Q: What surface of the target does this nanobody cover? The target is an RNA polymerase sigma-70 region 2 domain-containing protein from Telmatocola sphagniphila.

Target sequence: MLIPMTVPVSIPVLSLEARQQAFVTILPLLETKARFALRDLASPHDREDAVAEVVALAWEHFRQSRPLPASRFIQQIPLFIATVRQRLSSCPV

Starting nanobody: EVQLVESGGGVVQPGGSLRLSCVASRIPFRLSIMAWYRQTPGNQRDWLATISSSGTTDYADSVKGRFTVSRDNAKNTVYLQMNSLRPEDTALYYCRDIIRNYWGQGTLVTVSS

The predicted pose of the binder on its target:
Amino acid sequence: MLIPMTVPVSIPVLSLEARQQAFVTILPLLETKARFALRDLASPHDREDAVAEVVALAWEHFRQSRPLPASRFIQQIPLFIATVRQRLSSCPV
Amino acid sequence: EVQLVESGGGVVQPGGSLRLSCVASRIPFRLSIMAWYRQTPGNQRDWLATISSSGTTDYADSVKGRFTVSRDNAKNTVYLQMNSLRPEDTALYYCRDIIRNYWGQGTLVTVSS
């Protein structure tokens, strides 16, 4: 029996490229919110690395196959920031 | 400031292969999302491939099966392996840091008999 829902051709090139472009459009807002939320970090280099990690984590979630309105995705930004903060707290040096 | 430098372009016969490199500096490359584009005169830049920070790859249908994107985080370098090249692949090839929206200057690939 065929199992069509497990076939990995589920995302057309146009659809994926469109999601990449949509992410680029929201990227300035994401970075602004992350920089503000993480401004309490003492080292400017650590702060920029943490912001980059927030953006990378957001990208991995944004590329999922289902369309997602930008407004709904923006509501998830605090979750990504909290995840990065938890990682920093778990590895205090 | 971020700097992306592509290399490896050149002249090759149809059916041949080339490997492009893009060396990045002044970014947290391990966490970057890198992509390859190409452009012919008078046209927009066309997306070809993307590689995520975790190594997940995505390809445009026009190059899938012929091109392979990869990364070496120790060298801050992203690669594009191009096989079975055709005259239609003749273009200026760019790498891009999607997160910071930086572009390299491009490397020219010419496929001709």
């Amino acid at each position: 029996m065929l199992i069509p829902m497990t076939v990995p051709v589920s995302i057309p090139v146009l659809s994926l490229e469109a999601r990449q472009q949509a992410f680029v459009t929201i990227l300035p807002l994401l970075e602004t919110k992350a920089r503000f939320a993480l401004r309490d970090l003492a080292s400017p280099h650590d702060r920029e690395d943490a912001v980059a990690e927030v953006v990378a984590l957001a990208w991995e979630h944004f590329r999922q196959s289902r369309p997602l309105p930008a407004s709904r995705f923006i509501q998830q930004i605090p979750l990504f920031i909290a995840t990065v903060r938890q990682r920093l707290s778990s590895c205090p040096v | 400031e971020v700097q992306l430098v592509e290399s490896g372009g050149g002249v090759v016969q149809p059916g041949g292969s080339l490997r492009l490199s893009c060396v990045a500096s002044r970014i947290p490359f391990r966490l970057s999302i890198m992509a390859w584009y190409r452009q012919t005169p008078g046209n927009q830049r066309d997306w070809l491939a993307t590689i995520s920070s975790s190594g997940t790859t995505d390809y445009a249908d026009s190059v899938k099966g012929r091109f392979t994107v990869s990364r070496d985080n120790a060298k801050n370098t992203v690669y594009l392996q191009m096989n079975s090249l055709r005259p239609e692949d003749t273009a200026l090839y760019y790498c891009r840091d999607i997160i910071r929206n930086y572009w390299g200057q491009g490397t020219l690939v010419t496929v001709s008999s």

A: A helical face between target residues L16 and R63, mixing nonpolar side chains with charged and polar ones. Numbering is sequential along each chain, not an antibody scheme. Every structure and change in binding described here is computed, not measured.

Q: The starting nanobody has no reliable pose, so no contacts can be assigned to its residues. What happens to binding with T50->D and S52->N together, in CDR2?

A: Predicted binding gets weaker. The pose stays uncertain, and neither edit can be singled out. The starting sequence remains the working design.

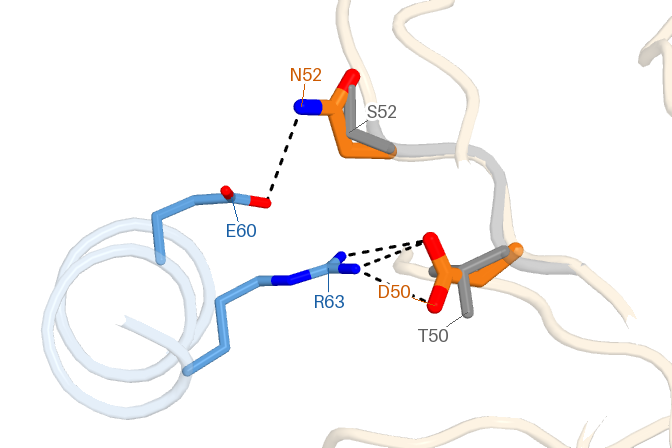
T50->D and S52->N near target E60 and R63, with the old binder laid onto the new pose, old side chains gray, new ones orange and target residues blue. Only one of the repeated predictions is pictured each time, with dashes for its possible hydrogen bonds; the description keeps to bonds found in a majority of the models.

Q: Would D58->F, also in CDR2, make this binder worse or better?

A: Worse, by prediction, so D58 stays. An aromatic ring replaces a negative charge, but without a trustworthy pose, contacts cannot explain the loss.

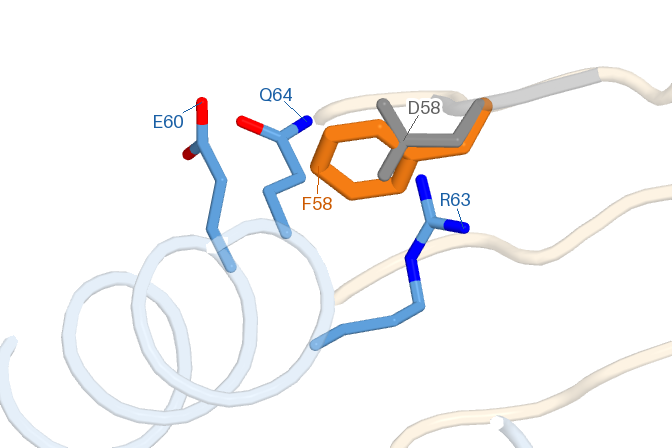
D58->F near target E60, R63 and Q64, with the old binder laid onto the new pose.

Q: True or false: with T56->Q in CDR2, the nanobody binds less tightly than the working design.

A: False; predicted binding is roughly equal. The longer polar side chain does not settle the pose and is not kept.

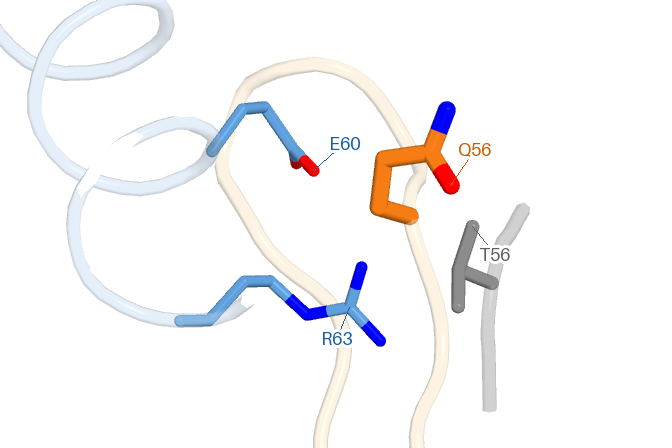
T56->Q with target E60 and R63.

Q: How does L31->T, in CDR1, stack up against the working design?

A: Roughly level in the predictions. The smaller, more polar residue leaves the placement just as unresolved, and L31 stays.

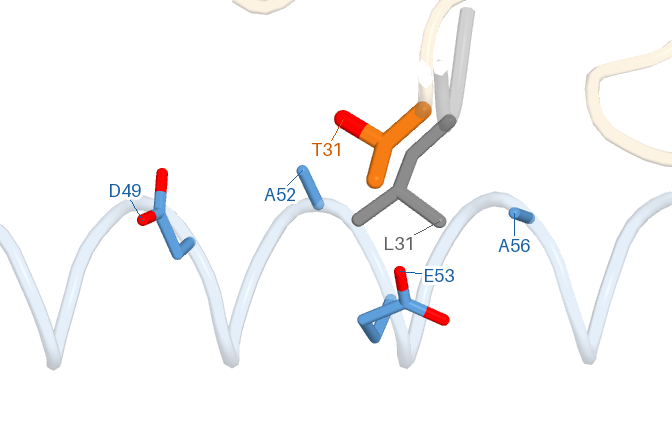
L31->T with target D49, A52, E53 and A56.

Q: Should I prioritize R100->P, in CDR3?

A: No, predicted binding falls. Proline removes a charge and restricts the backbone, but with no dependable pose, either explanation is a guess. R100 stays.

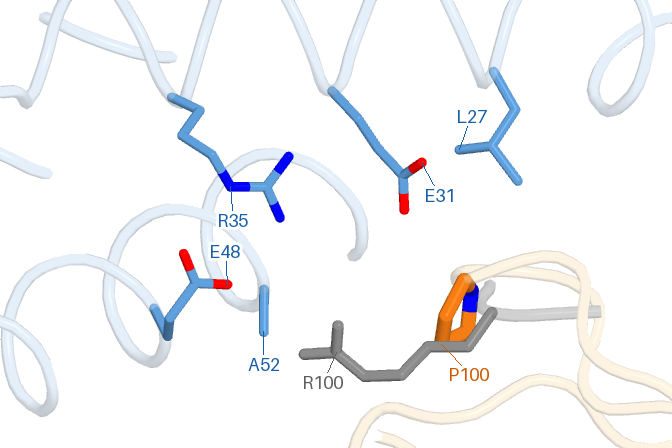
R100->P with target L27, E31, R35, E48 and A52.

Q: Its neighbor I99 has no assignable contacts either. What happens with I99->R?

A: Predicted binding improves, and a credible pose appears. R99 forms a salt bridge with target E31 and rests against target V55, although the like charge of target R35 is close. Arginine probably suits this spot by offering both a nonpolar stem and a charged tip. This becomes the working design.

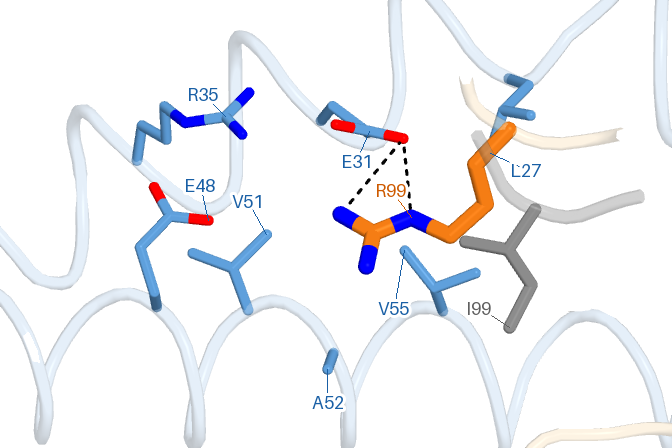
I99->R with target L27, E31, R35, E48, V51, A52 and V55.

Q: Given those contacts with target E31 and V55, would R99->V be worse or better?

A: Worse, as modelled. Valine still meets V55, but the salt bridge goes, and binder T50 stops packing against target W59. Relief from R35's charge apparently does not make up for that. R99 stays.

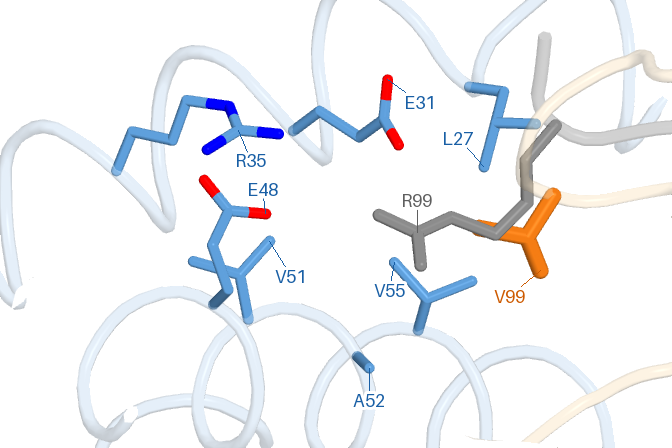
R99->V with target L27, E31, R35, E48, V51, A52 and V55.

Q: Binder D58 lies against target R63 in a salt bridge, and R99 pairs with target E31. True or false: D58->I with R99->I binds less tightly than the working design.

A: True, far less tightly by prediction, and the pose becomes unreliable again. Removing the binder's side of both charge pairs is a plausible cause, though this design cannot apportion the loss. Neither edit is kept.

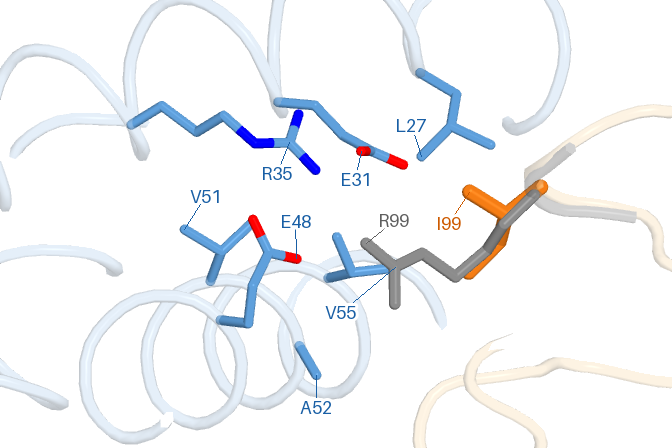
R99->I with target L27, E31, R35, E48, V51, A52 and V55, the variant laid onto the earlier design's pose.

Q: In CDR1, I33 sits against target F23. Binder T50 hydrogen-bonds to target Q20 and packs against W59. How does I33->L with T50->N stack up?

A: Far ahead in predicted binding. L33 still meets F23, while N50 only grazes Q20 and W59. Binder D58 now packs against and hydrogen-bonds to target W59, and binder A60 reaches target E17, though binder W47 loses its hydrogen bond to Q20. The gain may come from the neighbors settling differently, and neither edit can claim it alone. Both join the working design.

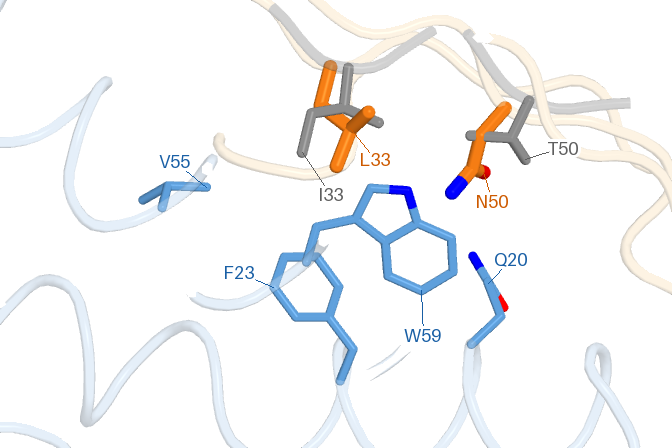
I33->L and T50->N with target Q20, F23, V55 and W59.

Q: R96, in CDR3, only brushes target V24. Should I prioritize R96->Y?

A: No, predicted binding falls sharply. Tyrosine finds no lasting contact, and the pose shifts. Binder L33 moves from target F23 to W59, binder W47 stops packing on target Q20, and binder D58 loses its hydrogen bond to W59. R96 stays; it may support the loop or the binder's orientation despite touching so little.

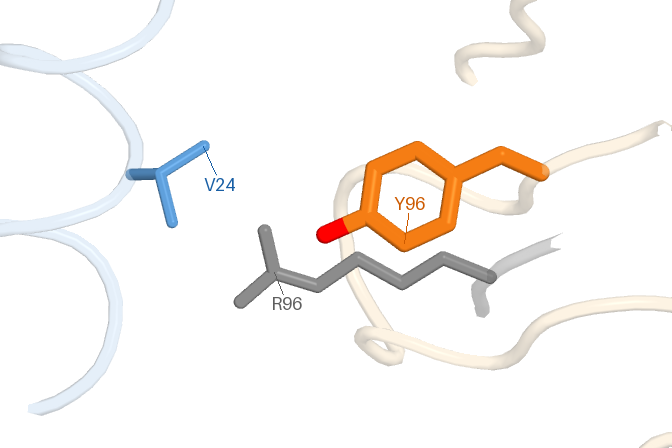
R96->Y with target V24.

Q: Binder D58 packs against target W59 and R63, hydrogen-bonding to the first and forming a salt bridge with the second. Binder Y59 skims target L16. What happens with D58->E plus Y59->V?

A: Predicted binding gets weaker. E58 keeps the salt bridge and packs against L16 and W59, but lacks the hydrogen bond. V59 still only skims L16, and binder N50 gains packing on W59. Glutamate may be too long for aspartate's geometry, though losing the tyrosine could also matter. Both edits are dropped.

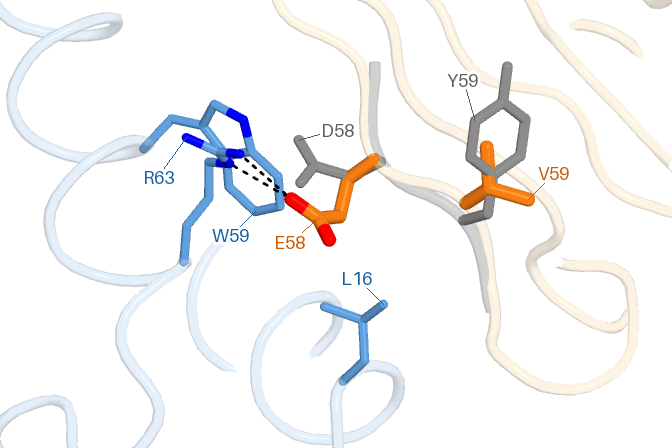
D58->E and Y59->V with target L16, W59 and R63.

Q: R30, in CDR1, makes a salt bridge with target D49. Would R30->Y be worse or better?

A: Far worse, the predictions say, with no reliable pose left. Tyrosine cannot supply the positive charge, which suggests that this pairing helps hold the nanobody in place. R30 stays.

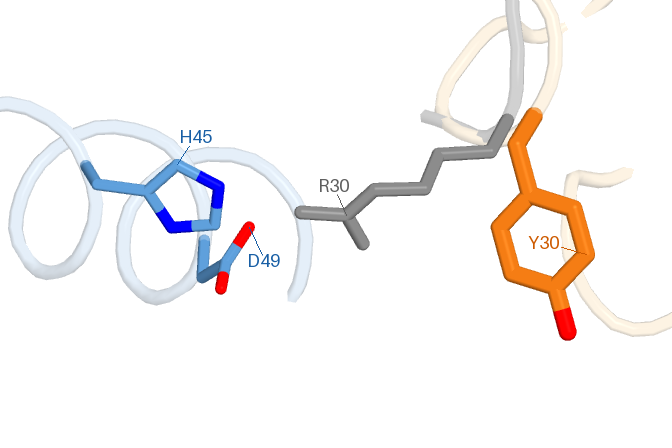
R30->Y with target H45 and D49, the variant laid onto the earlier design's pose.

Q: Binder R99 now lies against target A52 and V55 while pairing with E31. True or false: R99->K binds less tightly than the working design.

A: True, and the predicted drop is large, with the pose no longer dependable. Positive charge alone seems insufficient. Arginine's reach and its broad, flat tip may engage E31 in a way lysine cannot, so R99 is retained.

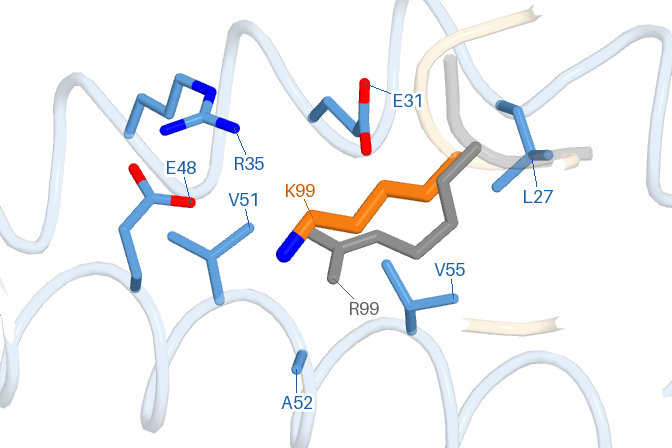
R99->K with target L27, E31, R35, E48, V51, A52 and V55.

Q: Binder D58 still has its hydrogen bond to target W59 and salt bridge with R63. How does D58->I alone stack up?

A: Behind the working design, as computed. Isoleucine packs against target L16, W59 and R63 but can make neither polar bond. Binder N50 gains a hydrogen bond to target Q20. Near target E17, binder A60 loses its packing, and binder D46 replaces D61 as the nearby like charge. Nonpolar contact seems a poor substitute for aspartate's bonds, and D58 stays.

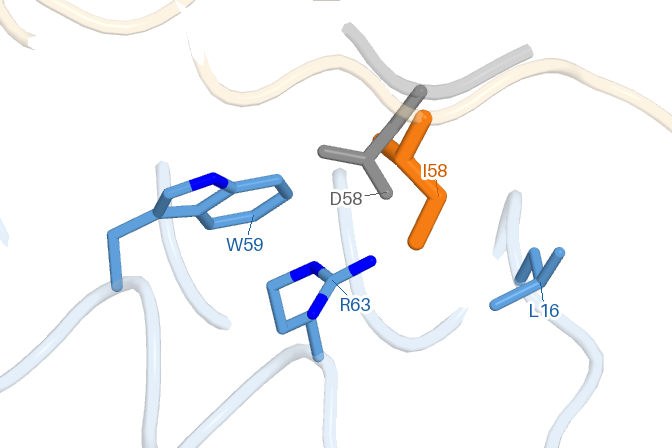
D58->I with target L16, W59 and R63.

Q: Binder L33 rests against target F23. Should I prioritize L33->F?

A: Yes, predicted binding rises. F33 touches both F23 and target W59, so the larger ring probably fills the space between these aromatic residues better. Binder N50 also gains a hydrogen bond to target Q20, and binder R99 adds packing against target E31. F33 joins the working design.

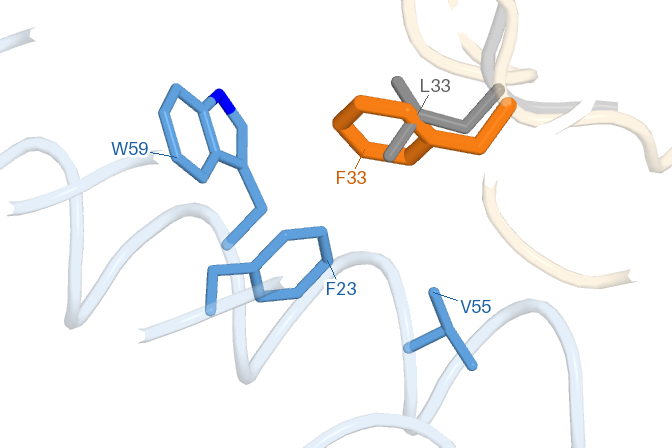
L33->F with target F23, V55 and W59.

Q: Binder T56 lightly touches target E60 and R63. What happens with T56->Q in this background?

A: Nothing really; predicted binding is roughly unchanged. Glutamine grazes those residues and target W59 without a firm contact, as might be expected at the rim of the interface. T56 stays.

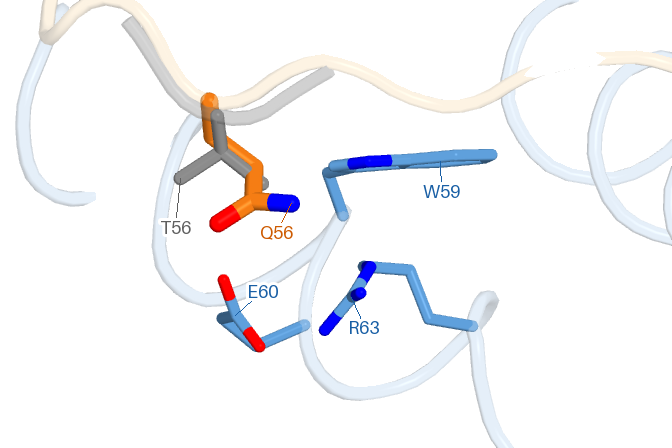
T56->Q with target W59, E60 and R63.

Q: Which design is best overall?

A: The one carrying I33->F, T50->N and I99->R. It is predicted to bind far better than the start, and its modelled interface is confident.

Final sequence: EVQLVESGGGVVQPGGSLRLSCVASRIPFRLSFMAWYRQTPGNQRDWLANISSSGTTDYADSVKGRFTVSRDNAKNTVYLQMNSLRPEDTALYYCRDIRRNYWGQGTLVTVSS

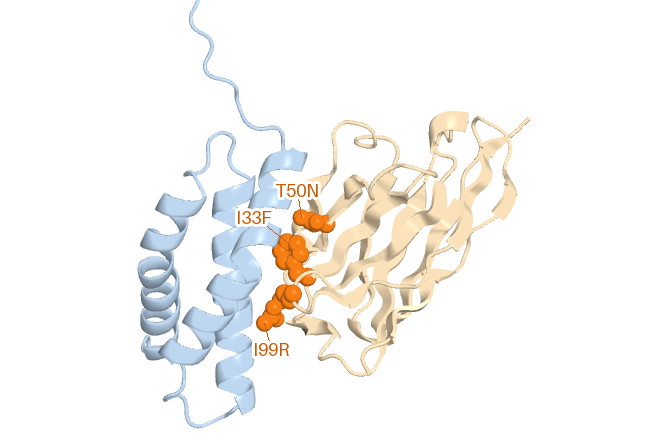
The whole final complex, with the target pale blue, the binder pale orange and side chains that differ from the start as orange spheres.

Q: What does this target want from a binder?

A: The predictions favor specific charge pairs around an aromatic contact. On the binder, that means arginine at 99 for target E31, A52 and V55, arginine at 30 for target D49, and aspartate at 58 for target W59 and R63. Position 33 does best with phenylalanine against target F23 and W59.

Binder N50 and Y37 hydrogen-bond to target Q20, though asparagine's own contribution is not isolated. Nonpolar binder residues complete the surface: L31 against target E48, D49 and A52, I98 against V24, W47 against L16, E17 and Q20, and A60 against E17. Position 56 appears indifferent between threonine and glutamine.

The predictions argue against trading the paired charges for nonpolar or aromatic side chains, treating lysine as equivalent to arginine at 99, or putting tyrosine at 96, where even a residue with little target contact seems to matter for the pose.